Biochemist: How does a small helical protein grip a β-sheet where greasy and aromatic side chains sit among charged ones? That is the problem posed by our target, a DUF4440 domain-containing protein from Chitinophaga.

The target sequence is: MNLTATASSMIIDFHVDIAKWFRADESLSKDQLLQYFSADFHMEGPGGNTMGLSELAAWLPVAQGSRPDIVITIDKLEVFSTFHHTLAYYEEKQEMKDKTTVRRSSAVFRMEDGKLKWWQLKEEWI

The starting minibinder, 66 residues long, is: MFSKILKKFKKLKPGLSEEERKELKEAISEIVEAGEKFPDDPKAMWQLLDMLNEAVKKRIEEKKKQ

Backbone model:
Amino acid sequence: MNLTATASSMIIDFHVDIAKWFRADESLSKDQLLQYFSADFHMEGPGGNTMGLSELAAWLPVAQGSRPDIVITIDKLEVFSTFHHTLAYYEEKQEMKDKTTVRRSSAVFRMEDGKLKWWQLKEEWI
Amino acid sequence: MFSKILKKFKKLKPGLSEEERKELKEAISEIVEAGEKFPDDPKAMWQLLDMLNEAVKKRIEEKKKQ
């Protein structure tokens, strides 16, 4: 398995999926979105708030359908694999009718039970 | 052939060249090595995330100056 390519695909695929979720696409389930993440997932959002997997799971129903015109673009994606981890940096632009935001993300992925999982994520506004 | 997959990856917009990525790996090699010794230590990996973020950001900013 090429972990650099796998993580790159996960980053793109998740952002395609979360954009669908924001647009209330009924083809996706909450469990499909949560499967990207480790049980030990921890993140710091761009406002400094922190979340683990349970907080992410609680947020998803609130987020569903909340951004019906969203377009998400991933830029400047850089992915590095080490023996134990895969590390990533990327920029995420969210465009809506009235609003555009850009955030910078740094992430750690690790193998758990033969599957690559998002373990740590830090986001900041840019 | 696999044009659908290639079109997906063509939407990726990398910020660094292959040479710049090699230089980045060298620059953070001590922190990467430390993370390899303590692979399940979240504090060590959080520090590596900060260093990665700053190193990539710095190189992107240097690229804009050129």
């Amino acid at each position: 398995m090429n972990l650099t390519a796998t993580a790159s695909s996960m980053i793109i695929d998740f952002h395609v999926d979360i954009a669908k979720w924001f647009r209330a696409d009924e083809s996706l389930s909450k469990d499909q979105l949560l499967q990207y993440f480790s049980a030990d997932f921890h993140m710091e959002g761009p406002g400094g708030n922190t979340m683990g997997l349970s907080e992410l799971a609680a947020w998803l129903p609130v987020a569903q359908g909340s951004r019906p015109d969203i377009v998400i673009t991933i830029d400047k994606l850089e992915v590095f694999s080490t023996f134990h981890h895969t590390l990533a940096y990327y920029e995420e632009k969210q465009e809506m009718k009235d609003k555009t935001t850009v955030r910078r993300s740094s992430a750690v992925f690790r193998m758990e039970d033969g599957k690559l999982k998002w373990w740590q994520l830090k986001e900041e506004w840019i | 052939m696999f044009s659908k997959i290639l079109k997906k990856f063509k939407k990726l917009k990398p910020g660094l060249s292959e040479e710049e990525r090699k230089e980045l790996k060298e620059a953070i090699s001590e922190i990467v090595e430390a993370g390899e010794k303590f692979p399940d230590d979240p504090k060590a990996m959080w520090q590596l995330l900060d260093m990665l973020n700053e190193a990539v950001k710095k190189r992107i900013e240097e690229k804009k100056k050129q």

Structural biologist: It has to cover the nonpolar surface while leaving polar groups with partners or water. Every structure and binding effect I describe is computed, not measured. Each trial mutates the best binder so far, the baseline.

Biochemist: Where does the P14N and D40E variant land relative to the baseline?

Structural biologist: Far below it in the predictions. Both are loop positions: P14 only grazes the target, while D40 forms a salt bridge with target R110. The variant cannot be placed reliably, so contacts cannot tell us which mutation is responsible.

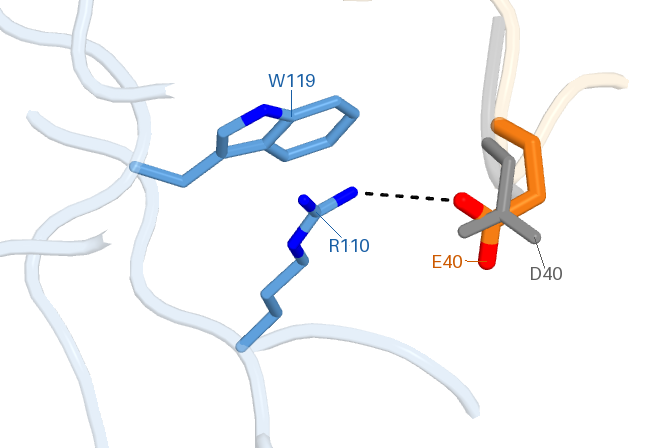
Binder mutation D40E, with the old side chain in gray, the new one in orange, and target R110 and W119 in blue. These views use one predicted model apiece and draw its polar contacts as dashes; the description keeps to bonds found in a majority of the models.

Biochemist: Does the L49Y and V56F variant retain less affinity?

Structural biologist: Yes, far less is predicted. In helix 3, L49 rests on target S106, A107, V108 and Q120, and V56 on target Y89. No dependable binding arrangement emerges with the aromatic replacements, perhaps because their bulk holds the helix off the sheet.

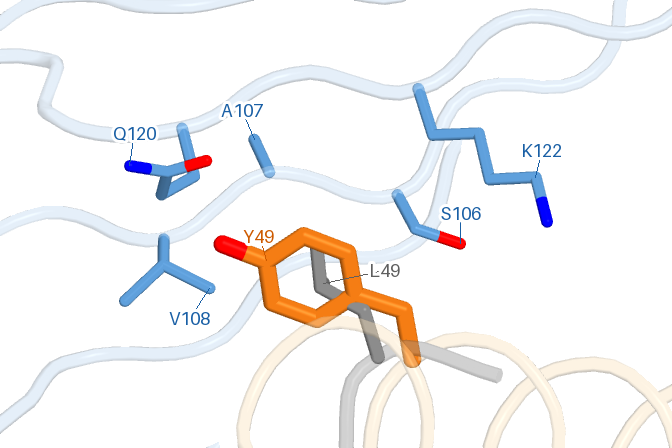
L49Y beside target S106, A107, V108, Q120 and K122.

Biochemist: Will the target be bound less tightly after P14E and K25R?

Structural biologist: Yes, as modelled. In helix 2, R25 lies against target F80 as the lysine does, and E14 finds no lasting partner. Binder K57 gains a salt bridge to target E124, but binder L16 loses its backbone hydrogen bond to target E78. Removing the proline may loosen that loop.

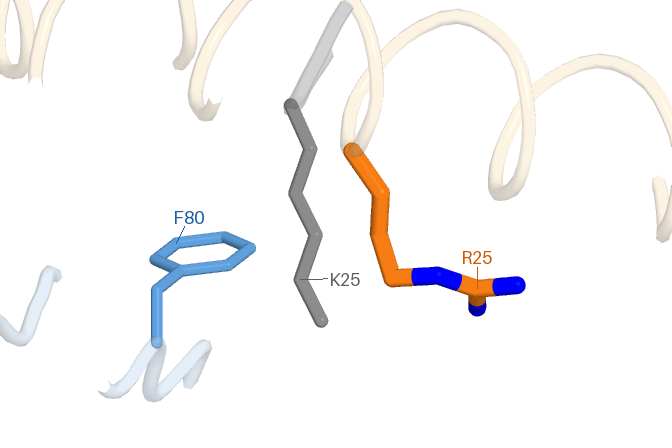
K25R beside target F80.

Biochemist: Where does E36D land?

Structural biologist: Below the baseline in predicted binding. From helix 2, E36 hydrogen-bonds to target T82 and H84 and to the backbone of F83 and H84. Aspartate keeps only the bonds to T82 and the H84 backbone. The charge is unchanged, so the shorter reach is the likely cost.

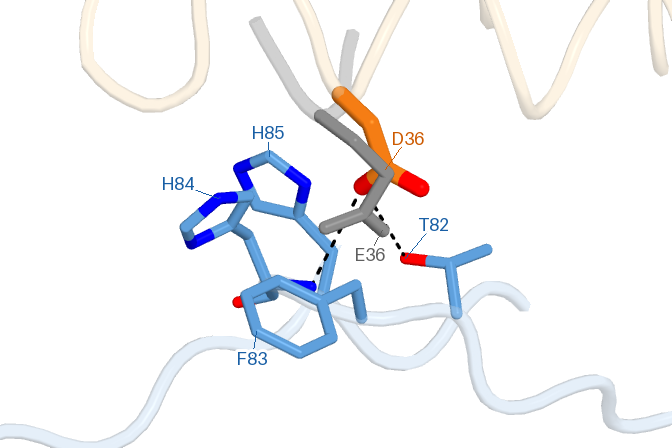
E36D with target T82, F83, H84 and H85.

Biochemist: Does K8R with P39Q retain less affinity?

Structural biologist: Yes, the computed affinity falls. Position 8, in helix 1, has no stable target contact either way. Q39 still touches target H84 but loses proline's backbone hydrogen bond to target H85, and the bond from binder L16 to target E78 also goes. Proline's rigidity may help orient its loop.

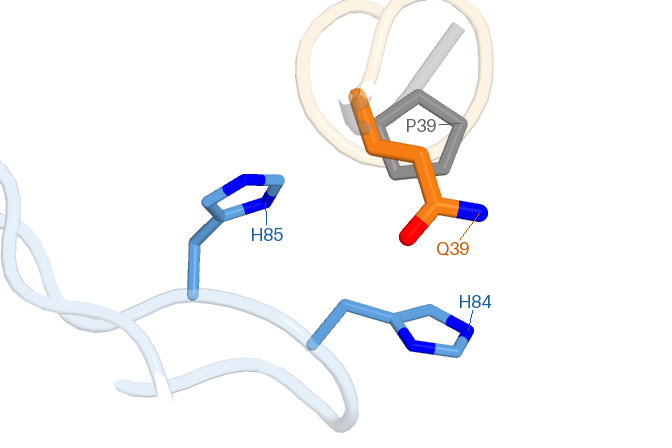
P39Q with target H84 and H85.

Biochemist: Is the target held less tightly after L49V and D50E?

Structural biologist: Yes, a looser hold is predicted. V49 loses target A107 while picking up K122, and E50 gives up the salt bridge that D50 makes with that lysine. Binder P42 and W46 also lose their backbone hydrogen bonds to target Q120, suggesting that helix 3 sits less snugly.

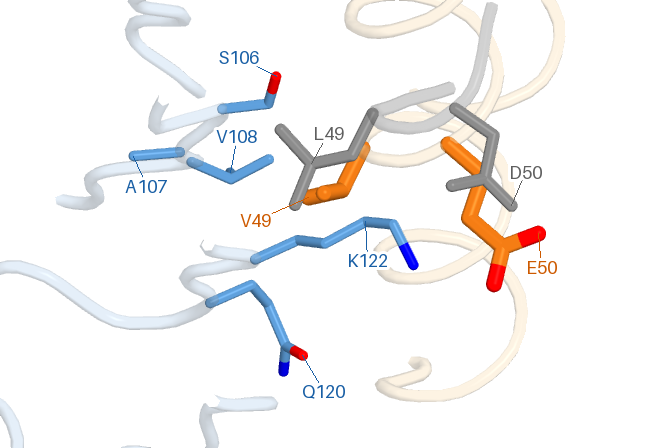
L49V and D50E with target S106, A107, V108, Q120 and K122.

Biochemist: Where do R21V and L49A leave the design?

Structural biologist: Far below the baseline, by prediction, with no trustworthy placement. Valine cannot reproduce the salt bridge from R21, in helix 2, to target E78, and alanine would cover much less sheet than leucine. Either loss could contribute.

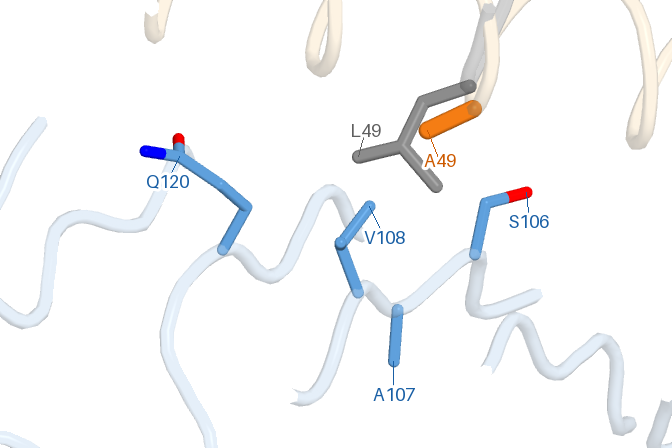
L49A with target S106, A107, V108 and Q120.

Biochemist: Does the G35A and N53H variant retain less affinity?

Structural biologist: No, it is predicted to hold more, and it becomes the baseline. In helix 3, N53 only hydrogen-bonds to target E124. Histidine keeps that bond, adds one to target S106, and lies against R104, S106 and K122. Salt bridges also form from binder K57 to target E124 and binder E61 to target R104, though binder E54 nears the like-charged E124. A35, like glycine, just brushes target H85, but may steady helix 2, so the credit cannot be assigned.

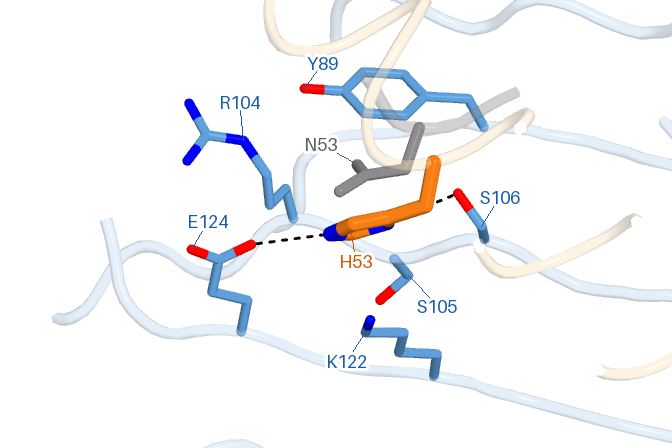
N53H among target Y89, R104, S106, K122 and E124.

Biochemist: Will D50I and H53F loosen the hold on the target?

Structural biologist: Yes, greatly, in the model. The binder sits differently, and neither new side chain keeps a steady contact. The salt bridge to target K122 and the hydrogen bonds to target S106 and E124 are gone, suggesting that this patch needs polar partners.

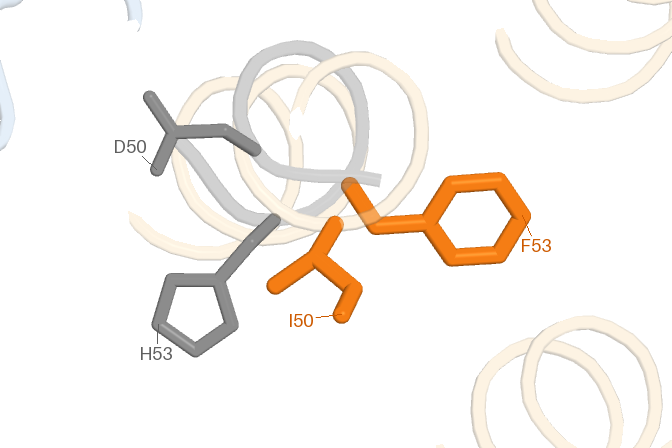
H53F and D50I, with the old binder laid onto the new pose.

Biochemist: Where does L24I with E36A land?

Structural biologist: Below the baseline, as computed. In helix 2, I24 preserves leucine's contact with target F80. A36 hardly reaches target H84 and cannot make glutamate's hydrogen bonds to that loop, which agrees with the E36D result. The backbone bond between binder K13 and target K76 is lost too.

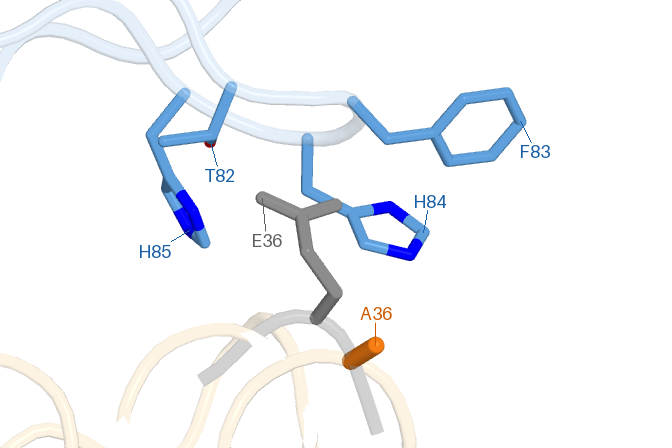
E36A with target T82, F83, H84 and H85.

Biochemist: Does L52F retain less affinity than the baseline?

Structural biologist: No, its predicted affinity rises, and it is carried forward. From helix 3, leucine touches target F80 and L87. Phenylalanine keeps both and extends to target A88, Y89 and S106. This mutation comes alone, so it earns the credit, probably because its flat ring covers a largely nonpolar patch more fully.

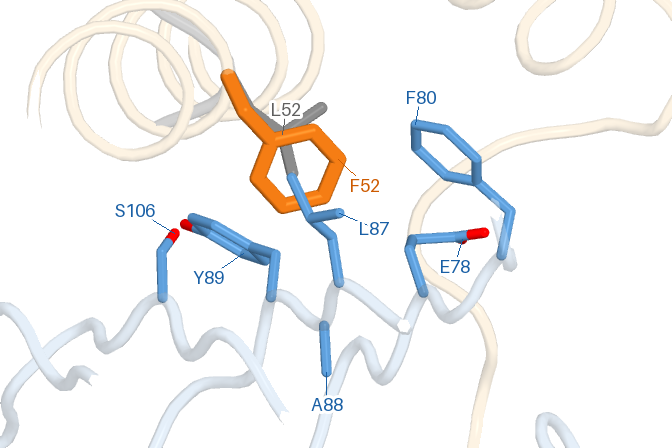
L52F among target F80, L87, A88, Y89 and S106.

Biochemist: Will the target be bound less tightly after F9Y and E61F?

Structural biologist: Yes, that is the prediction. In helix 1, Y9 keeps the contact with target I12 and adds a hydrogen bond to target D13. In helix 3, F61 loses the salt bridge to target R104 and finds no replacement. An idle hydrophobic ring in place of a charge may outweigh the new bond.

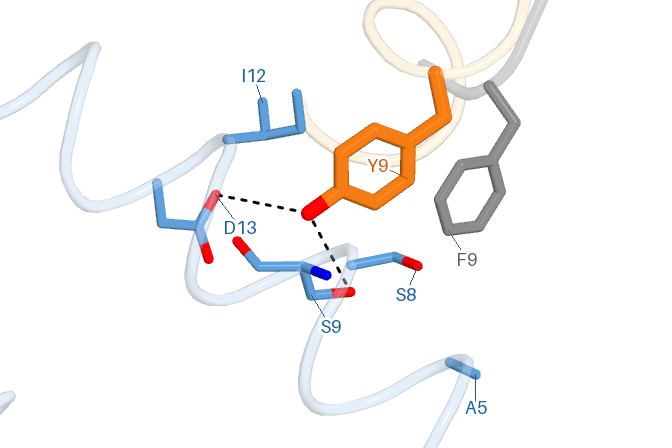
F9Y near target A5, S8, S9, I12 and D13.

Biochemist: Where does H53W land on its own?

Structural biologist: Far below the baseline in the predictions, with no reliable arrangement on the target. Histidine fits among target R104, S106 and K122 while bonding to S106 and E124. Tryptophan is probably too large, and its single ring nitrogen offers fewer ways to hydrogen-bond.

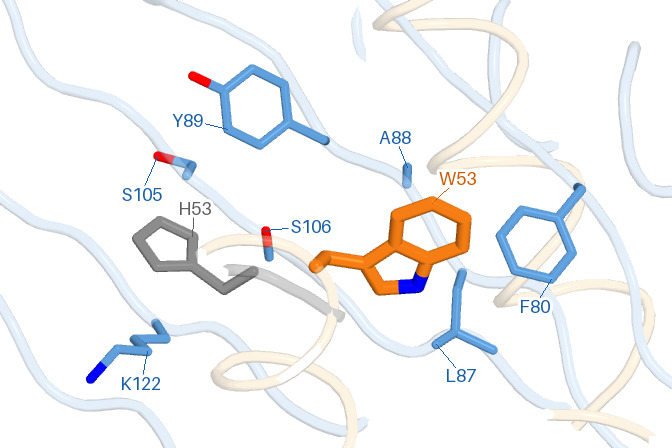
H53W laid onto the earlier design's pose, with target F80, L87, Y89, S106 and K122.

Biochemist: Does K8Q with L49F retain less affinity?

Structural biologist: Yes, far less, as modelled. Q8 loses only a glancing touch on target I12. F49 meets the same target residues as leucine, but its neighbours suffer: W46 loses its backbone bond to target Q120, F52 leaves target S106, and H53 leaves target K122. Despite some new packing elsewhere, the ring may wedge helix 3 out of position.

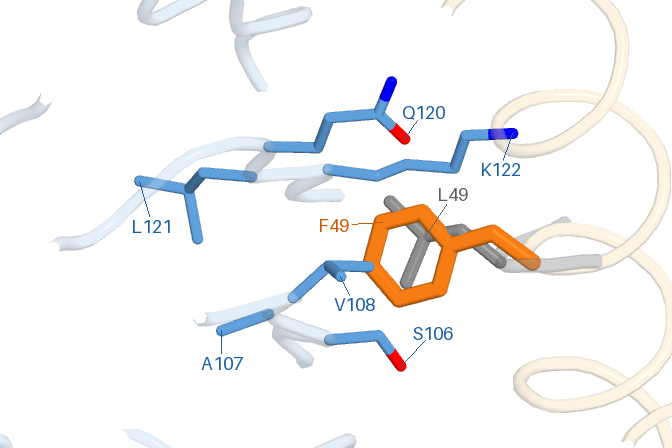
L49F with target S106, A107, V108, Q120 and L121.

Biochemist: Is binding looser after P39Q and M45Y?

Structural biologist: Yes, it is expected to be. Q39 loses the contact with target H84 and the backbone bond to H85. Early in helix 3, M45 nestles against target H85, V108 and W119, whereas tyrosine misses V108. Since P39Q appears in another weaker variant, I cannot single out the tyrosine.

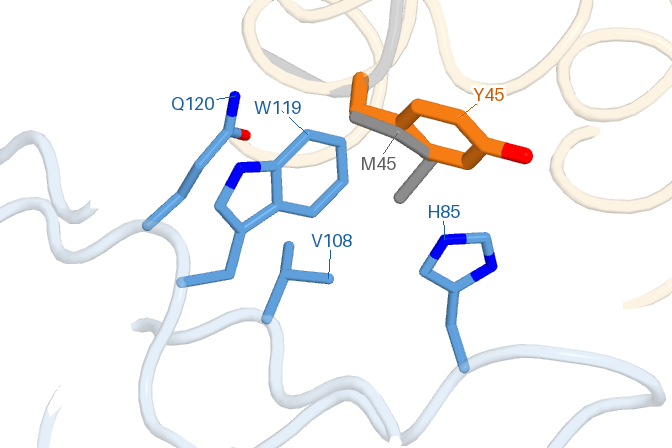
M45Y with target H85, V108, W119 and Q120.

Biochemist: Where does the F9S and P42A variant stand?

Structural biologist: About level in predicted binding, so the baseline stays. S9 loses target I12, while A42, in helix 3, keeps the hydrogen bond to target Q120. That bond uses the backbone, which may explain why the side chain can change.

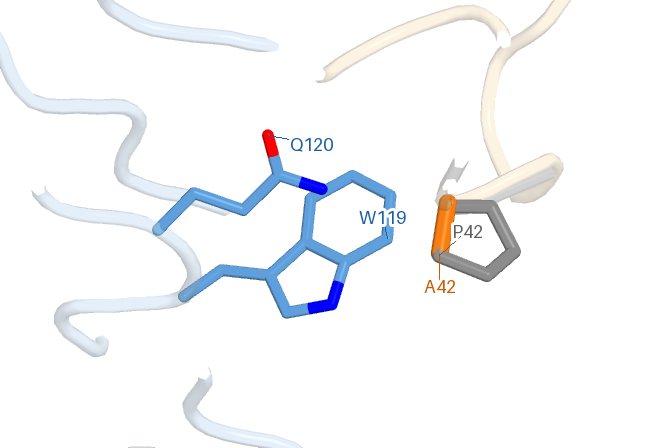
P42A beside target W119 and Q120.

Biochemist: Does M45L with V56M retain less affinity?

Structural biologist: No, more is predicted, and both mutations join the baseline. L45 keeps methionine's contacts with target H85, V108 and W119. V56 touches only target Y89, whereas the longer, flexible M56 also reaches E78 and F80. Binder R59 now meets target E78 and binder K63 forms a salt bridge with it, although binder E61 loses its bridge to target R104. The wider reach at 56 is a plausible cause, but L45 may contribute.

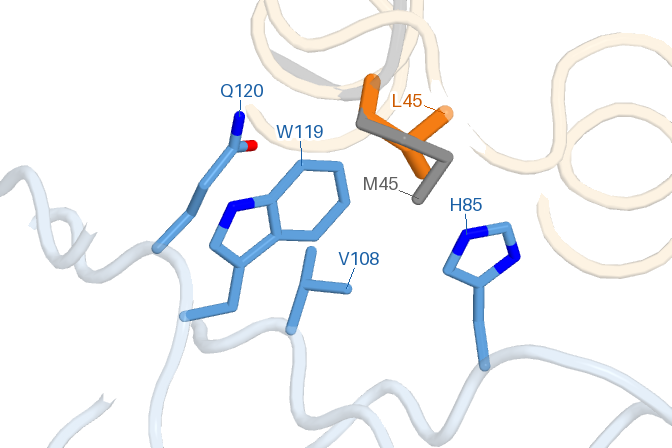
M45L with target H85, V108, W119 and Q120.

Biochemist: Will the target be bound less tightly after W46Y and M56V?

Structural biologist: Yes, according to the prediction. In helix 3, W46 spans target H42, M43 and E44 on one strand and Q120, L121 and K122 on another. Tyrosine keeps the backbone bond to Q120 and adds a hydrogen bond to E44, but its packing shrinks to Q120. V56 retreats to target Y89. Both mutations give up coverage, which probably explains the drop.

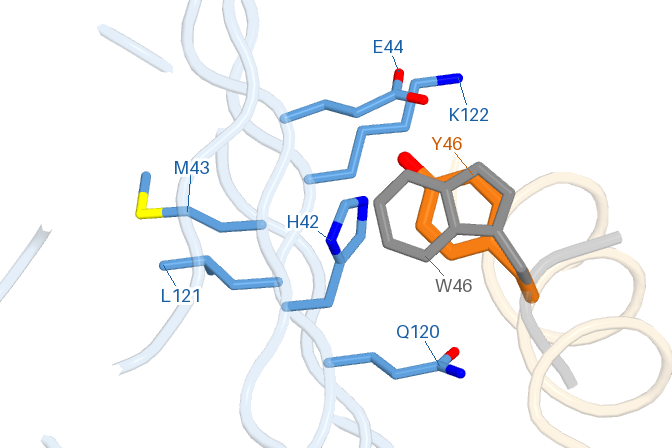
W46Y with target H42, M43, E44, Q120, L121 and K122.

Biochemist: Where does A35L with M56N land?

Structural biologist: Far below the baseline, as computed. A35 by now rests on target H85, while leucine meets target L87 instead. N56 keeps only target Y89, putting a polar amide in a largely aromatic patch. The salt bridges from binder D40 and K63 to target R110 and E78 also break, so the disturbance seems to spread.

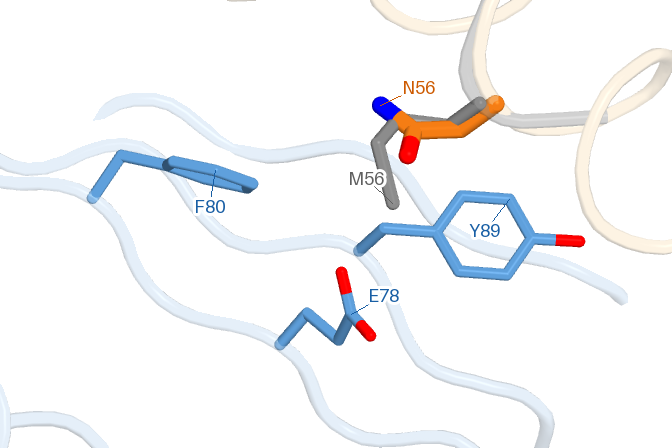
M56N with target E78, F80 and Y89.

Biochemist: Which design comes out best overall?

Structural biologist: The one carrying G35A, M45L, L52F, N53H and V56M. It is predicted to bind far better than the start, and its interface is modelled with confidence.

Its sequence is: MFSKILKKFKKLKPGLSEEERKELKEAISEIVEAAEKFPDDPKALWQLLDMFHEAMKKRIEEKKKQ

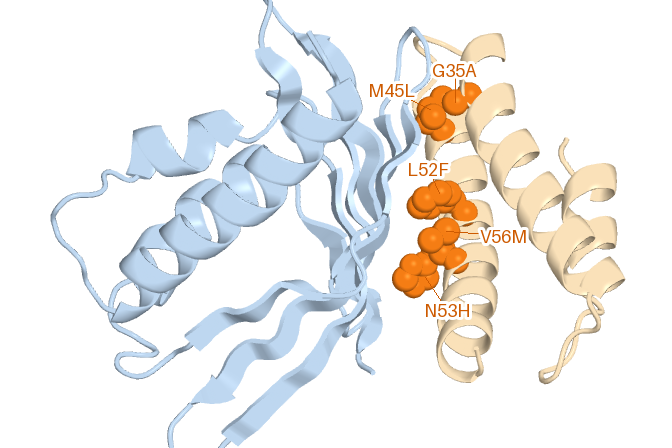
The whole final complex, with the target in pale blue, the binder in pale orange, and side chains that differ from the start as orange spheres.

Biochemist: So what does this target want from a binder?

Structural biologist: The predictions favor a helix laid along the sheet with carefully sized nonpolar side chains. Binder L45 and L49 sit on target V108, and W46 spreads across neighbouring strands. F52 and M56 cover the patch around target F80 and Y89.

Around that core, they favor polar groups of suitable reach: glutamate at binder position 36 for the target loop from T82 to H84, and histidine at 53 for target S106 and E124. Binder P39 stays against target H84, while D40 and D50 pair with target R110 and K122.

They disfavor shortening position 36 or putting a large hydrophobic ring at 53. Every variant that replaces L49, with a larger or a smaller residue, also fares worse, as do those replacing P39, W46 or D50. Those mutations always come with a second one, so their individual costs remain an inference.